# Changing an antibody against an Actinomycetes protein

Our target was an unannotated protein from an Actinomycetes bacterium, possibly a single domain of it.

Here is its sequence: MDIDAVTGDRRAAASIQIETRGALNDVDEIAGIPGVDLLFVGPLDLSYALGIPRQFDHPEFLDALDTVITAGRKAGVPTGILAPTVDAARAYRARGFQFIALSSDSVLLATTIQASVAALTADEQ

And here is the starting antibody Fv, with heavy (H:) and light (L:) chains each numbered sequentially: VH: QVQLQQSGAELARPGASVKLSCKASGYTFTDHGMQWLKQRPGQGLEWIGAIFISANLPKFTQKFKDKATLTADKSSTTAYMQLSSLASEDSAVYYCARRRPKDKAFAYWGQGTTLTVSS VL: QAVVTQESALTTSPGETVTLTCRSSTGAVTDDHYANWVQEKPDHLFTGLIGGTSTRLPGVPARFSGSLIGDKAALIITGAQTEDEAIYFCALHYGGAWVFGGGTKLTVL

This is the structural model for those sequences.
């Protein structure tokens, strides 16, 4: 959602979410609209829109990411994506995304799982 | 099959407004934007702009940004173009068209709506 | 501010190969311009022929092909037919906007 709603409601109208098949199909033209400052991908929603939910290694999903990155480059508009882990963030940056948002929920879950595994392993009696 | 059915001919006076429609069928309406074009007699085609329906975003050339308003109604799968402050140079045939995503081909065309602006 | 320029008119004969060209005022036409070719026949009947420089649309006769030739986009009609007499428009994509050429009137005698 719009960060401005939390910190002072500056619309992220300049940030366009590419999370539907229609937005993906139109991304080159959308990137050219004056005032569009960022093309942002929510990978979960995009995967559902493509009919391959949660299949983030699927060739169609990766092709869609490349389509967005290419559209942004041609228009001089940066591209961003949500990453659930540091490893995903590295992969997305290497692919060409300039803005990587790390999910705080994903970080908390990973930390909790690691702590739980460590506790369980230490208690093997 | 994809079909684009445009509204009928319009006769208007200078200074009036007119709203043209383009009814789409044969595909998922929100998966594709709708293009609008103008053709005056003896002149070529002129791209007015598009409405990117899923994002609910219009785009216009600079020439048309204060002349045209592009909207769409998802429930009726109809795109609209309103032309305001009509003048004689607005007399033309107006087309809606839909493109294919990857090759961007203008593959599907409406039959055109003739607008005549006369005093 | 881009201008797309086409021949105003060309004449050919049935069975001949004719090439229509499409020039950009901004420099060489590339695949990033997604060159389009559209046919207009009488009573404002528009038919898409080619998109993405060279991709022929379904139902378009095989005699129509698109390519880049030098710094221009080209529509090539190999073995022109009398029914190919029409006006042919090209369009080029410029960062989210489209510019159409003035059209080429093809006469087939």
């Amino acid at each position: 959602m719009d960060i401005d709603a939390v910190t002072g409601d500056r619309r992220a109208a300049a940030s366009i979410q590419i999370e539907t098949r229609g937005a993906l199909n139109d991304v080159d033209e959308i990137a050219g609209i004056p005032g569009v400052d960022l093309l942002f991908v929510g990978p979960l929603d995009l995967s559902y829109a493509l009919g391959i939910p949660r299949q983030f290694d699927h060739p169609e999903f990766l092709d869609a990411l490349d389509t967005v990155i290419t559209a942004g480059r041609k228009a001089g508009v940066p591209t961003g994506i949500l990453a659930p882990t540091v490893d995903a963030a590295r992969a997305y940056r290497a692919r060409g995304f300039q803005f990587i948002a790390l999910s705080s929920d994903s970080v908390l879950l990973a930390t909790t799982i690691q702590a739980s595994v460590a506790a369980l392993t230490a208690d093997e009696q | 099959q994809v079909q684009l059915q445009q509204s009928g001919a319009e006769l208007a006076r200078p200074g009036a407004s007119v709203k043209l429609s383009c009814k789409a069928s044969g595909y998922t309406f929100t998966d594709h934007g709708m293009q609008w074009l103008k053709q005056r007699p003896g002149q070529g085609l002129e791209w007015i702009g598009a409405i990117f329906i899923s994002a609910n975003l219009p785009k216009f050339t600079q020439k048309f940004k204060d002349k045209a308003t592009l909207t769409a109604d998802k429930s009726s799968t109809t795109a609209y173009m309103q032309l305001s402050s009509l003048a004689s140079e607005d007399s033309a045939v107006y087309y809606c068209a839909r493109r294919r995503p990857k090759d961007k081909a203008f593959a599907y065309w409406g039959q055109g709506t003739t607008l005549t602006v006369s005093s | 501010q881009a201008v797309v320029t086409q021949e105003s008119a060309l004449t050919t004969s049935p069975g001949e190969t004719v090439t229509l060209t499409c020039r950009s005022s901004t420099g060489a036409v590339t695949d990033d311009h997604y060159a389009n070719w559209v046919q207009e026949k009488p009573d404002h009947l528009f038919t898409g022929l080619i998109g993405g420089t060279s991709t022929r649309l379904p139902g378009v006769p095989a005699r129509f092909s698109g390519s880049l030739i030098g710094d221009k986009a080209a529509l090539i009609i190999t073995g022109a037919q009398t029914e190919d007499e029409a006006i042919y428009f090209c369009a080029l994509h410029y960062g989210g906007a489209w510019v159409f050429g003035g059209g080429t009137k093809l006469t087939v005698l």

Every structure, and every verdict on whether binding rose, fell or held, came from computation rather than measurement.

## H:D31H

H:D31H made predicted binding weaker. In CDR-H1, histidine lay against the target's Arg21 and made a backbone hydrogen bond to Asn25, just as aspartate had. Elsewhere, H:Ser54 traded its bond to target Thr20 for one to the Ala23 backbone. Perhaps an acid better suited the neighbouring arginine, though no salt bridge had been seen.

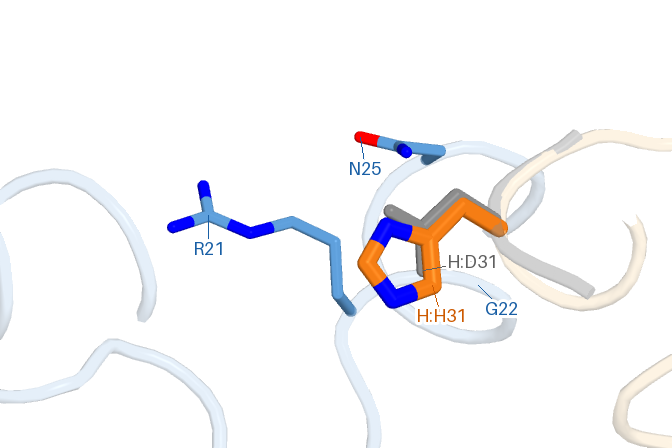
H:D31H beside target Arg21, Gly22 and Asn25, with the old side chain gray, the new one orange and target residues blue. Each close-up shows one of several predicted models, with close polar atoms joined by dashes; the description keeps to bonds found in a majority of the models.

## L:G96Y

Relative to the running best, still our starting design, L:G96Y gave an equivalent binder in the model. This CDR-L3 glycine had grazed the target's Asp28 and Glu29, and tyrosine merely grazed Gly32. H:Lys59 moved its hydrogen bond from the target's Gly32 backbone to that of Glu29, while H:Lys104 lost its salt bridge to Glu29. The big ring found little to hold, and we kept glycine.

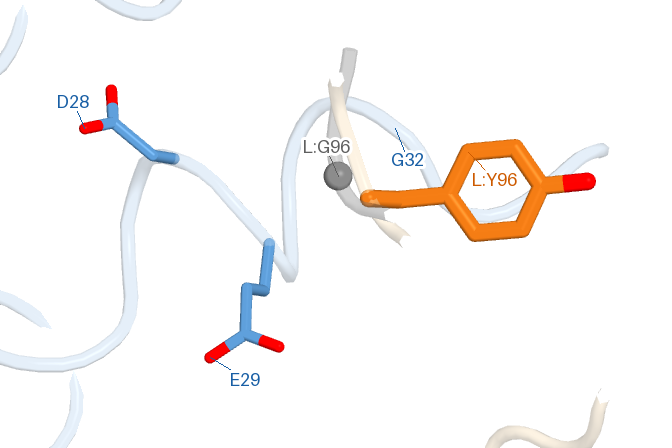
L:G96Y with target Asp28, Glu29 and Gly32.

## L:D32N

Carrying L:D32N, the modelled complex appeared about as stable as the running best. The CDR-L1 aspartate had formed a salt bridge with the target's Lys74, which neutral asparagine only brushed. So that charge pair seemed dispensable, but removing it earned nothing, and aspartate stayed.

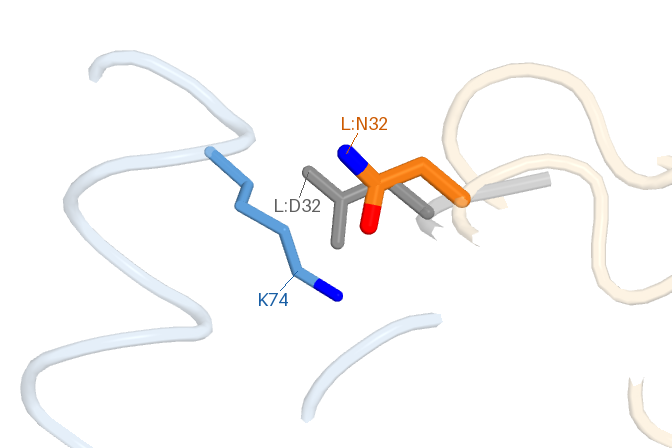
L:D32N near target Lys74.

## H:G33A and L:D32V

According to the prediction, H:G33A with L:D32V made the binder worse at holding the target. In CDR-H1, position 33 lost its backbone hydrogen bond to target Asp26, and the light-chain valine lost touch with Lys74. Since asparagine had given up that salt bridge harmlessly, we might suspect the alanine, but valine is not asparagine, and neither change was tested alone.

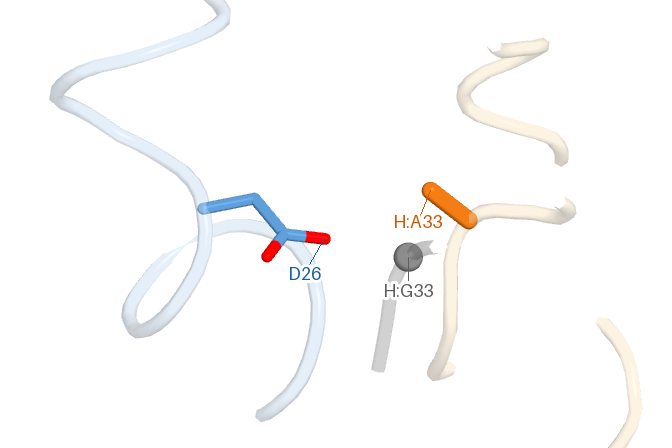
H:G33A next to target Asp26.

## L:G96A

With L:G96A applied, binding was presumably enhanced, and this became the running best. Alanine itself only skimmed the target's Gly32. Around it, H:Arg99 settled against target Glu29 and H:Ser54 added a hydrogen bond to the Ala23 backbone. As with tyrosine, H:Lys59 switched to the Glu29 backbone and H:Lys104 lost its bridge to Glu29. The benefit was probably indirect: a methyl group may have steadied the loop without the bulk of a ring.

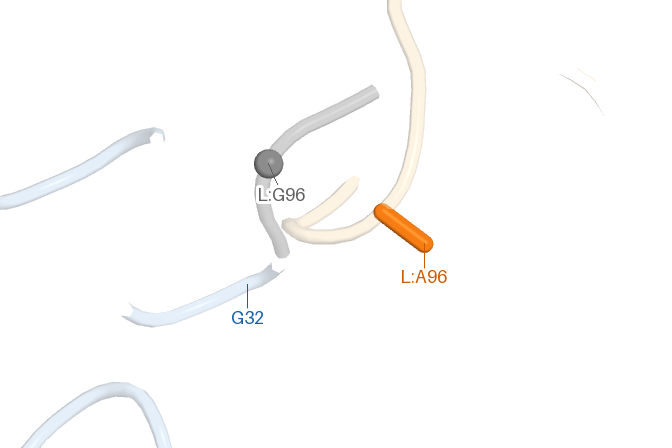
L:G96A near target Gly32, with the old binder laid onto the new pose.

## H:L57V and H:P101L

When the binder took on H:L57V and H:P101L, its predicted engagement was impaired, so we kept neither. In CDR-H2, leucine had reached the target's Ile16 and Ile33, whereas the shorter valine reached only Ile33. In CDR-H3, the new leucine rested on target Asn25 as proline had. Lost hydrophobic contact or a looser loop could each have been responsible.

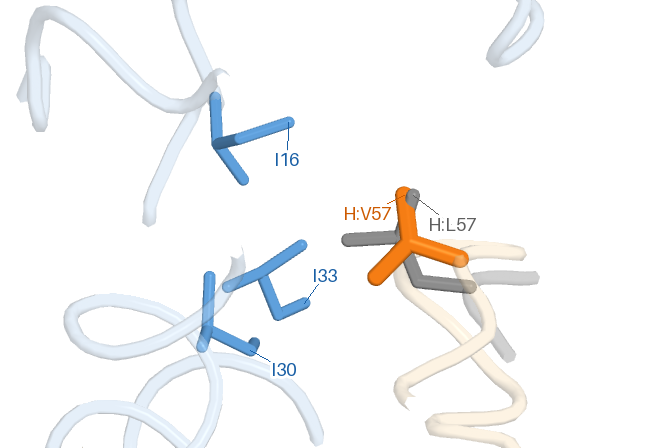
H:L57V among target Ile16, Ile30 and Ile33.

## H:K104R

H:K104R made computed binding essentially no different. Both side chains lay along the target's Asp28 and formed a salt bridge with it. Either positive residue apparently served this CDR-H3 position, and lysine remained.

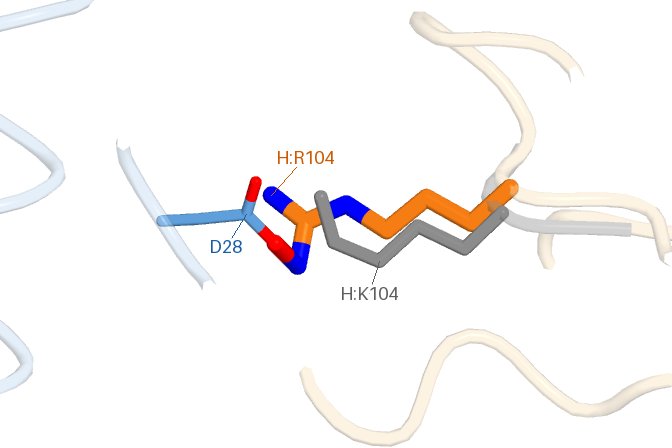
H:K104R beside target Asp28.

## H:D31F and H:L57N

Relative to the running best, H:D31F with H:L57N gave a far poorer predicted binder. Phenylalanine preserved the contacts with target Arg21 and Asn25, but asparagine let go of Ile16 and Ile33. Nearby, H:Lys59 lost both Ile33 and its bond to the Glu29 backbone. A polar amide is a poor match for isoleucines, though histidine had already shown that replacing H:Asp31 could cost something too.

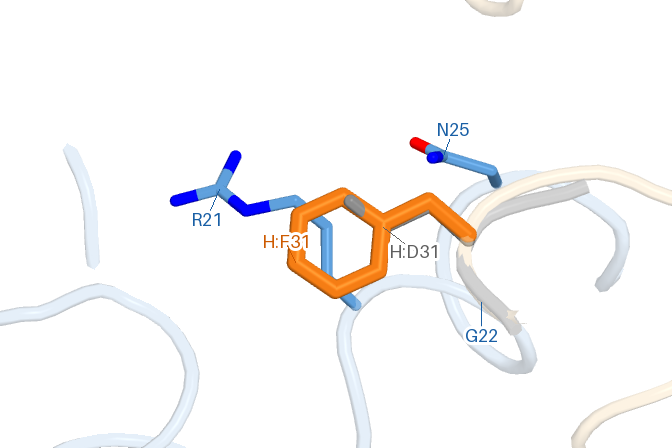
H:D31F with target Arg21, Gly22 and Asn25.

## H:S54Y

Carrying H:S54Y, the modelled complex appeared much less stable than the running best. This CDR-H2 serine had hydrogen-bonded to the target's Thr20 and the backbone of Ala23, where a loop runs into a helix. Tyrosine simply leaned on Thr20. Its hydroxyl, at the far end of a ring, probably could not stand in for one so close to the backbone.

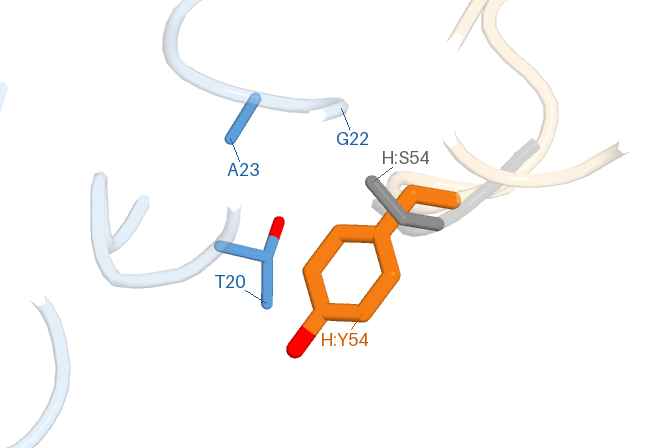
H:S54Y at target Thr20, Gly22 and Ala23.

## H:R99N and L:W98Y

According to the prediction, H:R99N with L:W98Y left the binder worse at holding the target. Both positions had faced the target's Glu29. In CDR-L3, tyrosine preserved tryptophan's hydrogen bond, but in CDR-H3, asparagine lost arginine's salt bridge and close fit. H:Lys59 and L:His93 picked up bonds to Glu29, evidently without making up the difference. Losing the arginine was the likelier cause, though we could not separate the two.

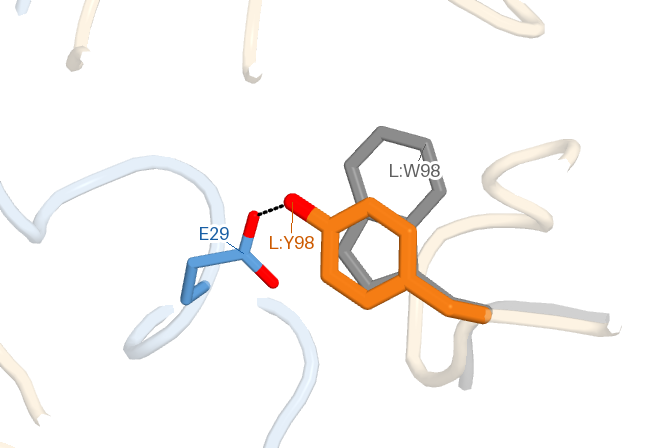
L:W98Y beside target Glu29.

## H:G33T

With H:G33T applied, binding was presumably much reduced, although the model could not place the antibody reliably. Glycine's backbone had bonded to the target's Asp26, and a branched side chain may have prevented so close an approach. Without a trustworthy structure, that remained a guess.

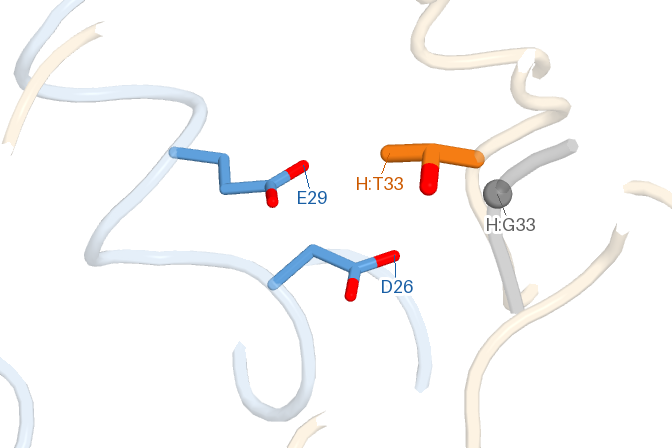
H:G33T with target Asp26 and Glu29.

## H:D31Q and H:F52W

When the binder took on H:D31Q and H:F52W, its engagement was likely to be severely impaired, and again the binding arrangement was uncertain. In CDR-H2, phenylalanine had nestled among the target's Asp26, Glu29, Ile30 and Ile33. Tryptophan may have been too big for that space, but the aspartate beside target Arg21 was gone as well.

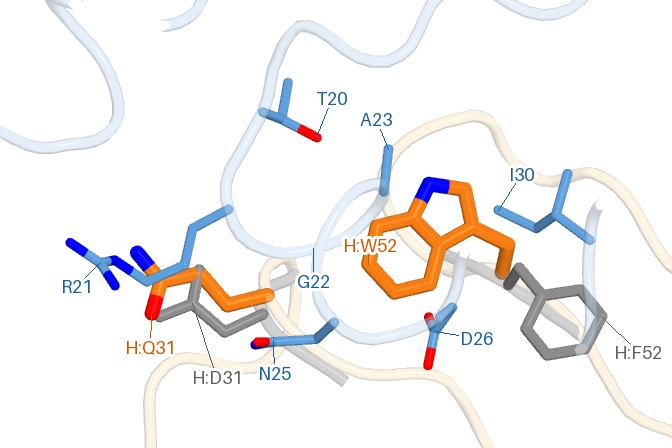
H:F52W and H:D31Q laid onto the earlier design's pose, with target residues including Arg21, Asn25, Asp26 and Ile30.

## H:F52I

H:F52I made predicted binding weaker. Isoleucine still met the target's Asp26, Glu29 and Ile30, but fell short of Ile33. Its neighbours slipped too: H:Ser54 lost target Thr20, H:Leu57 lost Ile16, and H:Lys59 lost its bond to the Glu29 backbone. Being hydrophobic was apparently not enough; the ring's shape and reach seemed to position the surrounding loop.

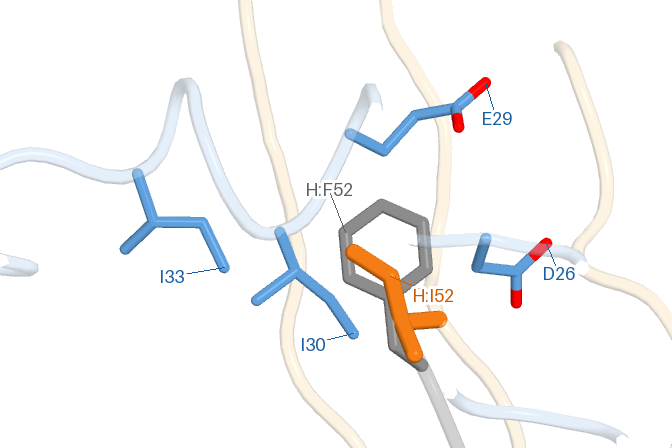
H:F52I among target Asp26, Glu29, Ile30 and Ile33.

## H:G33A and H:S54F

Relative to the running best, H:G33A with H:S54F gave a poorer binder in the model. This time alanine kept the backbone bond to target Asp26. Phenylalanine gave up serine's hydrogen bonds and spread over the target's Gly22, Ala23 and Ile30. That broader contact might explain why the drop was milder than with tyrosine, though the accompanying alanine clouded the comparison.

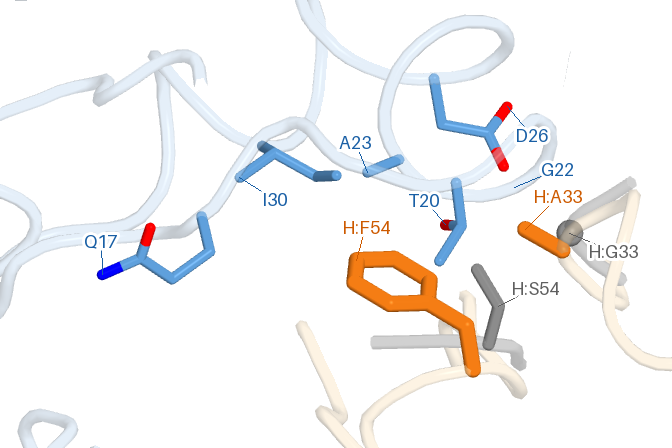
H:S54F and H:G33A with target Gln17, Thr20, Gly22, Ala23, Asp26 and Ile30.

## L:H93F and L:G95S

Carrying L:H93F and L:G95S, the modelled complex appeared more stable than the running best, and we kept both. Histidine had only brushed the target's Asp28 and Glu29, whereas phenylalanine sat firmly against them, plausibly using the carbon portions of their side chains. Glycine had skimmed target Glu29 and Gly32, whereas serine reached Ala75. CDR-L3 thus fitted more closely, though neither change could claim the credit alone.

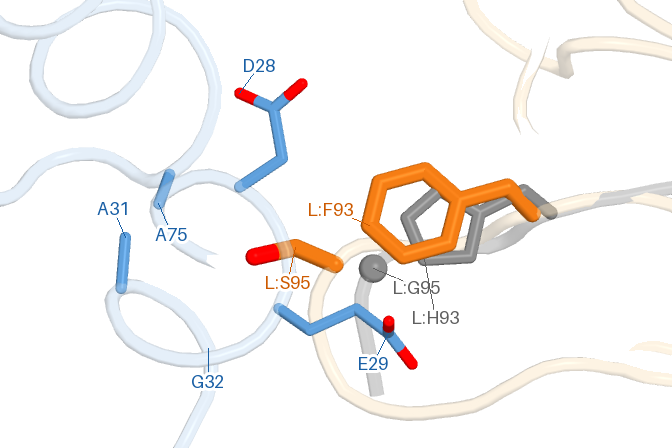
L:G95S and L:H93F with target Asp28, Glu29, Ala31, Gly32 and Ala75.

## The resulting design

The best design overall combined L:H93F, L:G95S and L:G96A, all in CDR-L3. It was predicted to bind far better than the start, with a confidently modelled interface.

Here is its sequence: VH: QVQLQQSGAELARPGASVKLSCKASGYTFTDHGMQWLKQRPGQGLEWIGAIFISANLPKFTQKFKDKATLTADKSSTTAYMQLSSLASEDSAVYYCARRRPKDKAFAYWGQGTTLTVSS VL: QAVVTQESALTTSPGETVTLTCRSSTGAVTDDHYANWVQEKPDHLFTGLIGGTSTRLPGVPARFSGSLIGDKAALIITGAQTEDEAIYFCALFYSAAWVFGGGTKLTVL

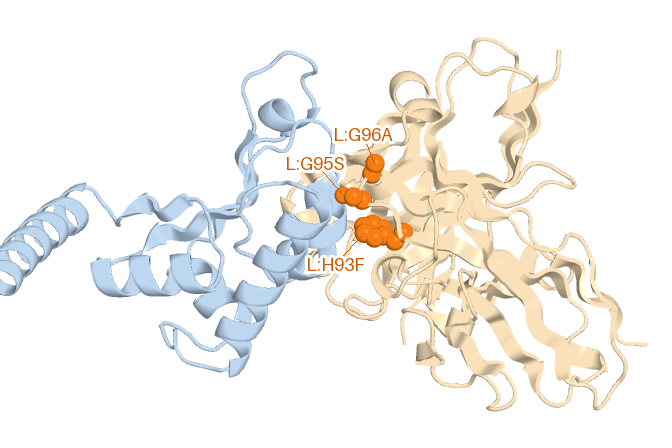
The whole final complex, with the target pale blue, the binder pale orange and the side chains that differ from the start as orange spheres.

## What this target wanted

So what did the predictions favor? The interface centred on the target's acidic helical face of Asp26, Asp28 and Glu29. That face suited glycine at H:33, arginine at H:99, lysine or arginine at H:104, and a hydrogen-bond donor at L:98. The neighbouring isoleucines suited phenylalanine at H:52 and leucine at H:57. Towards target Thr20 and Arg21, the predictions preferred a small hydroxyl at H:54 and aspartate at H:31, while the salt bridge to Lys74 looked optional.

They disfavored rings at H:54, added bulk at H:33 and histidine at H:31. They also went against isoleucine at H:52 and, with less certainty because the changes came in pairs, tryptophan there, shorter or polar residues at H:57 and a neutral H:99. The predicted gains came from leaving the heavy chain intact and filling out CDR-L3, with phenylalanine at L:93 and the small serine and alanine at L:95 and L:96.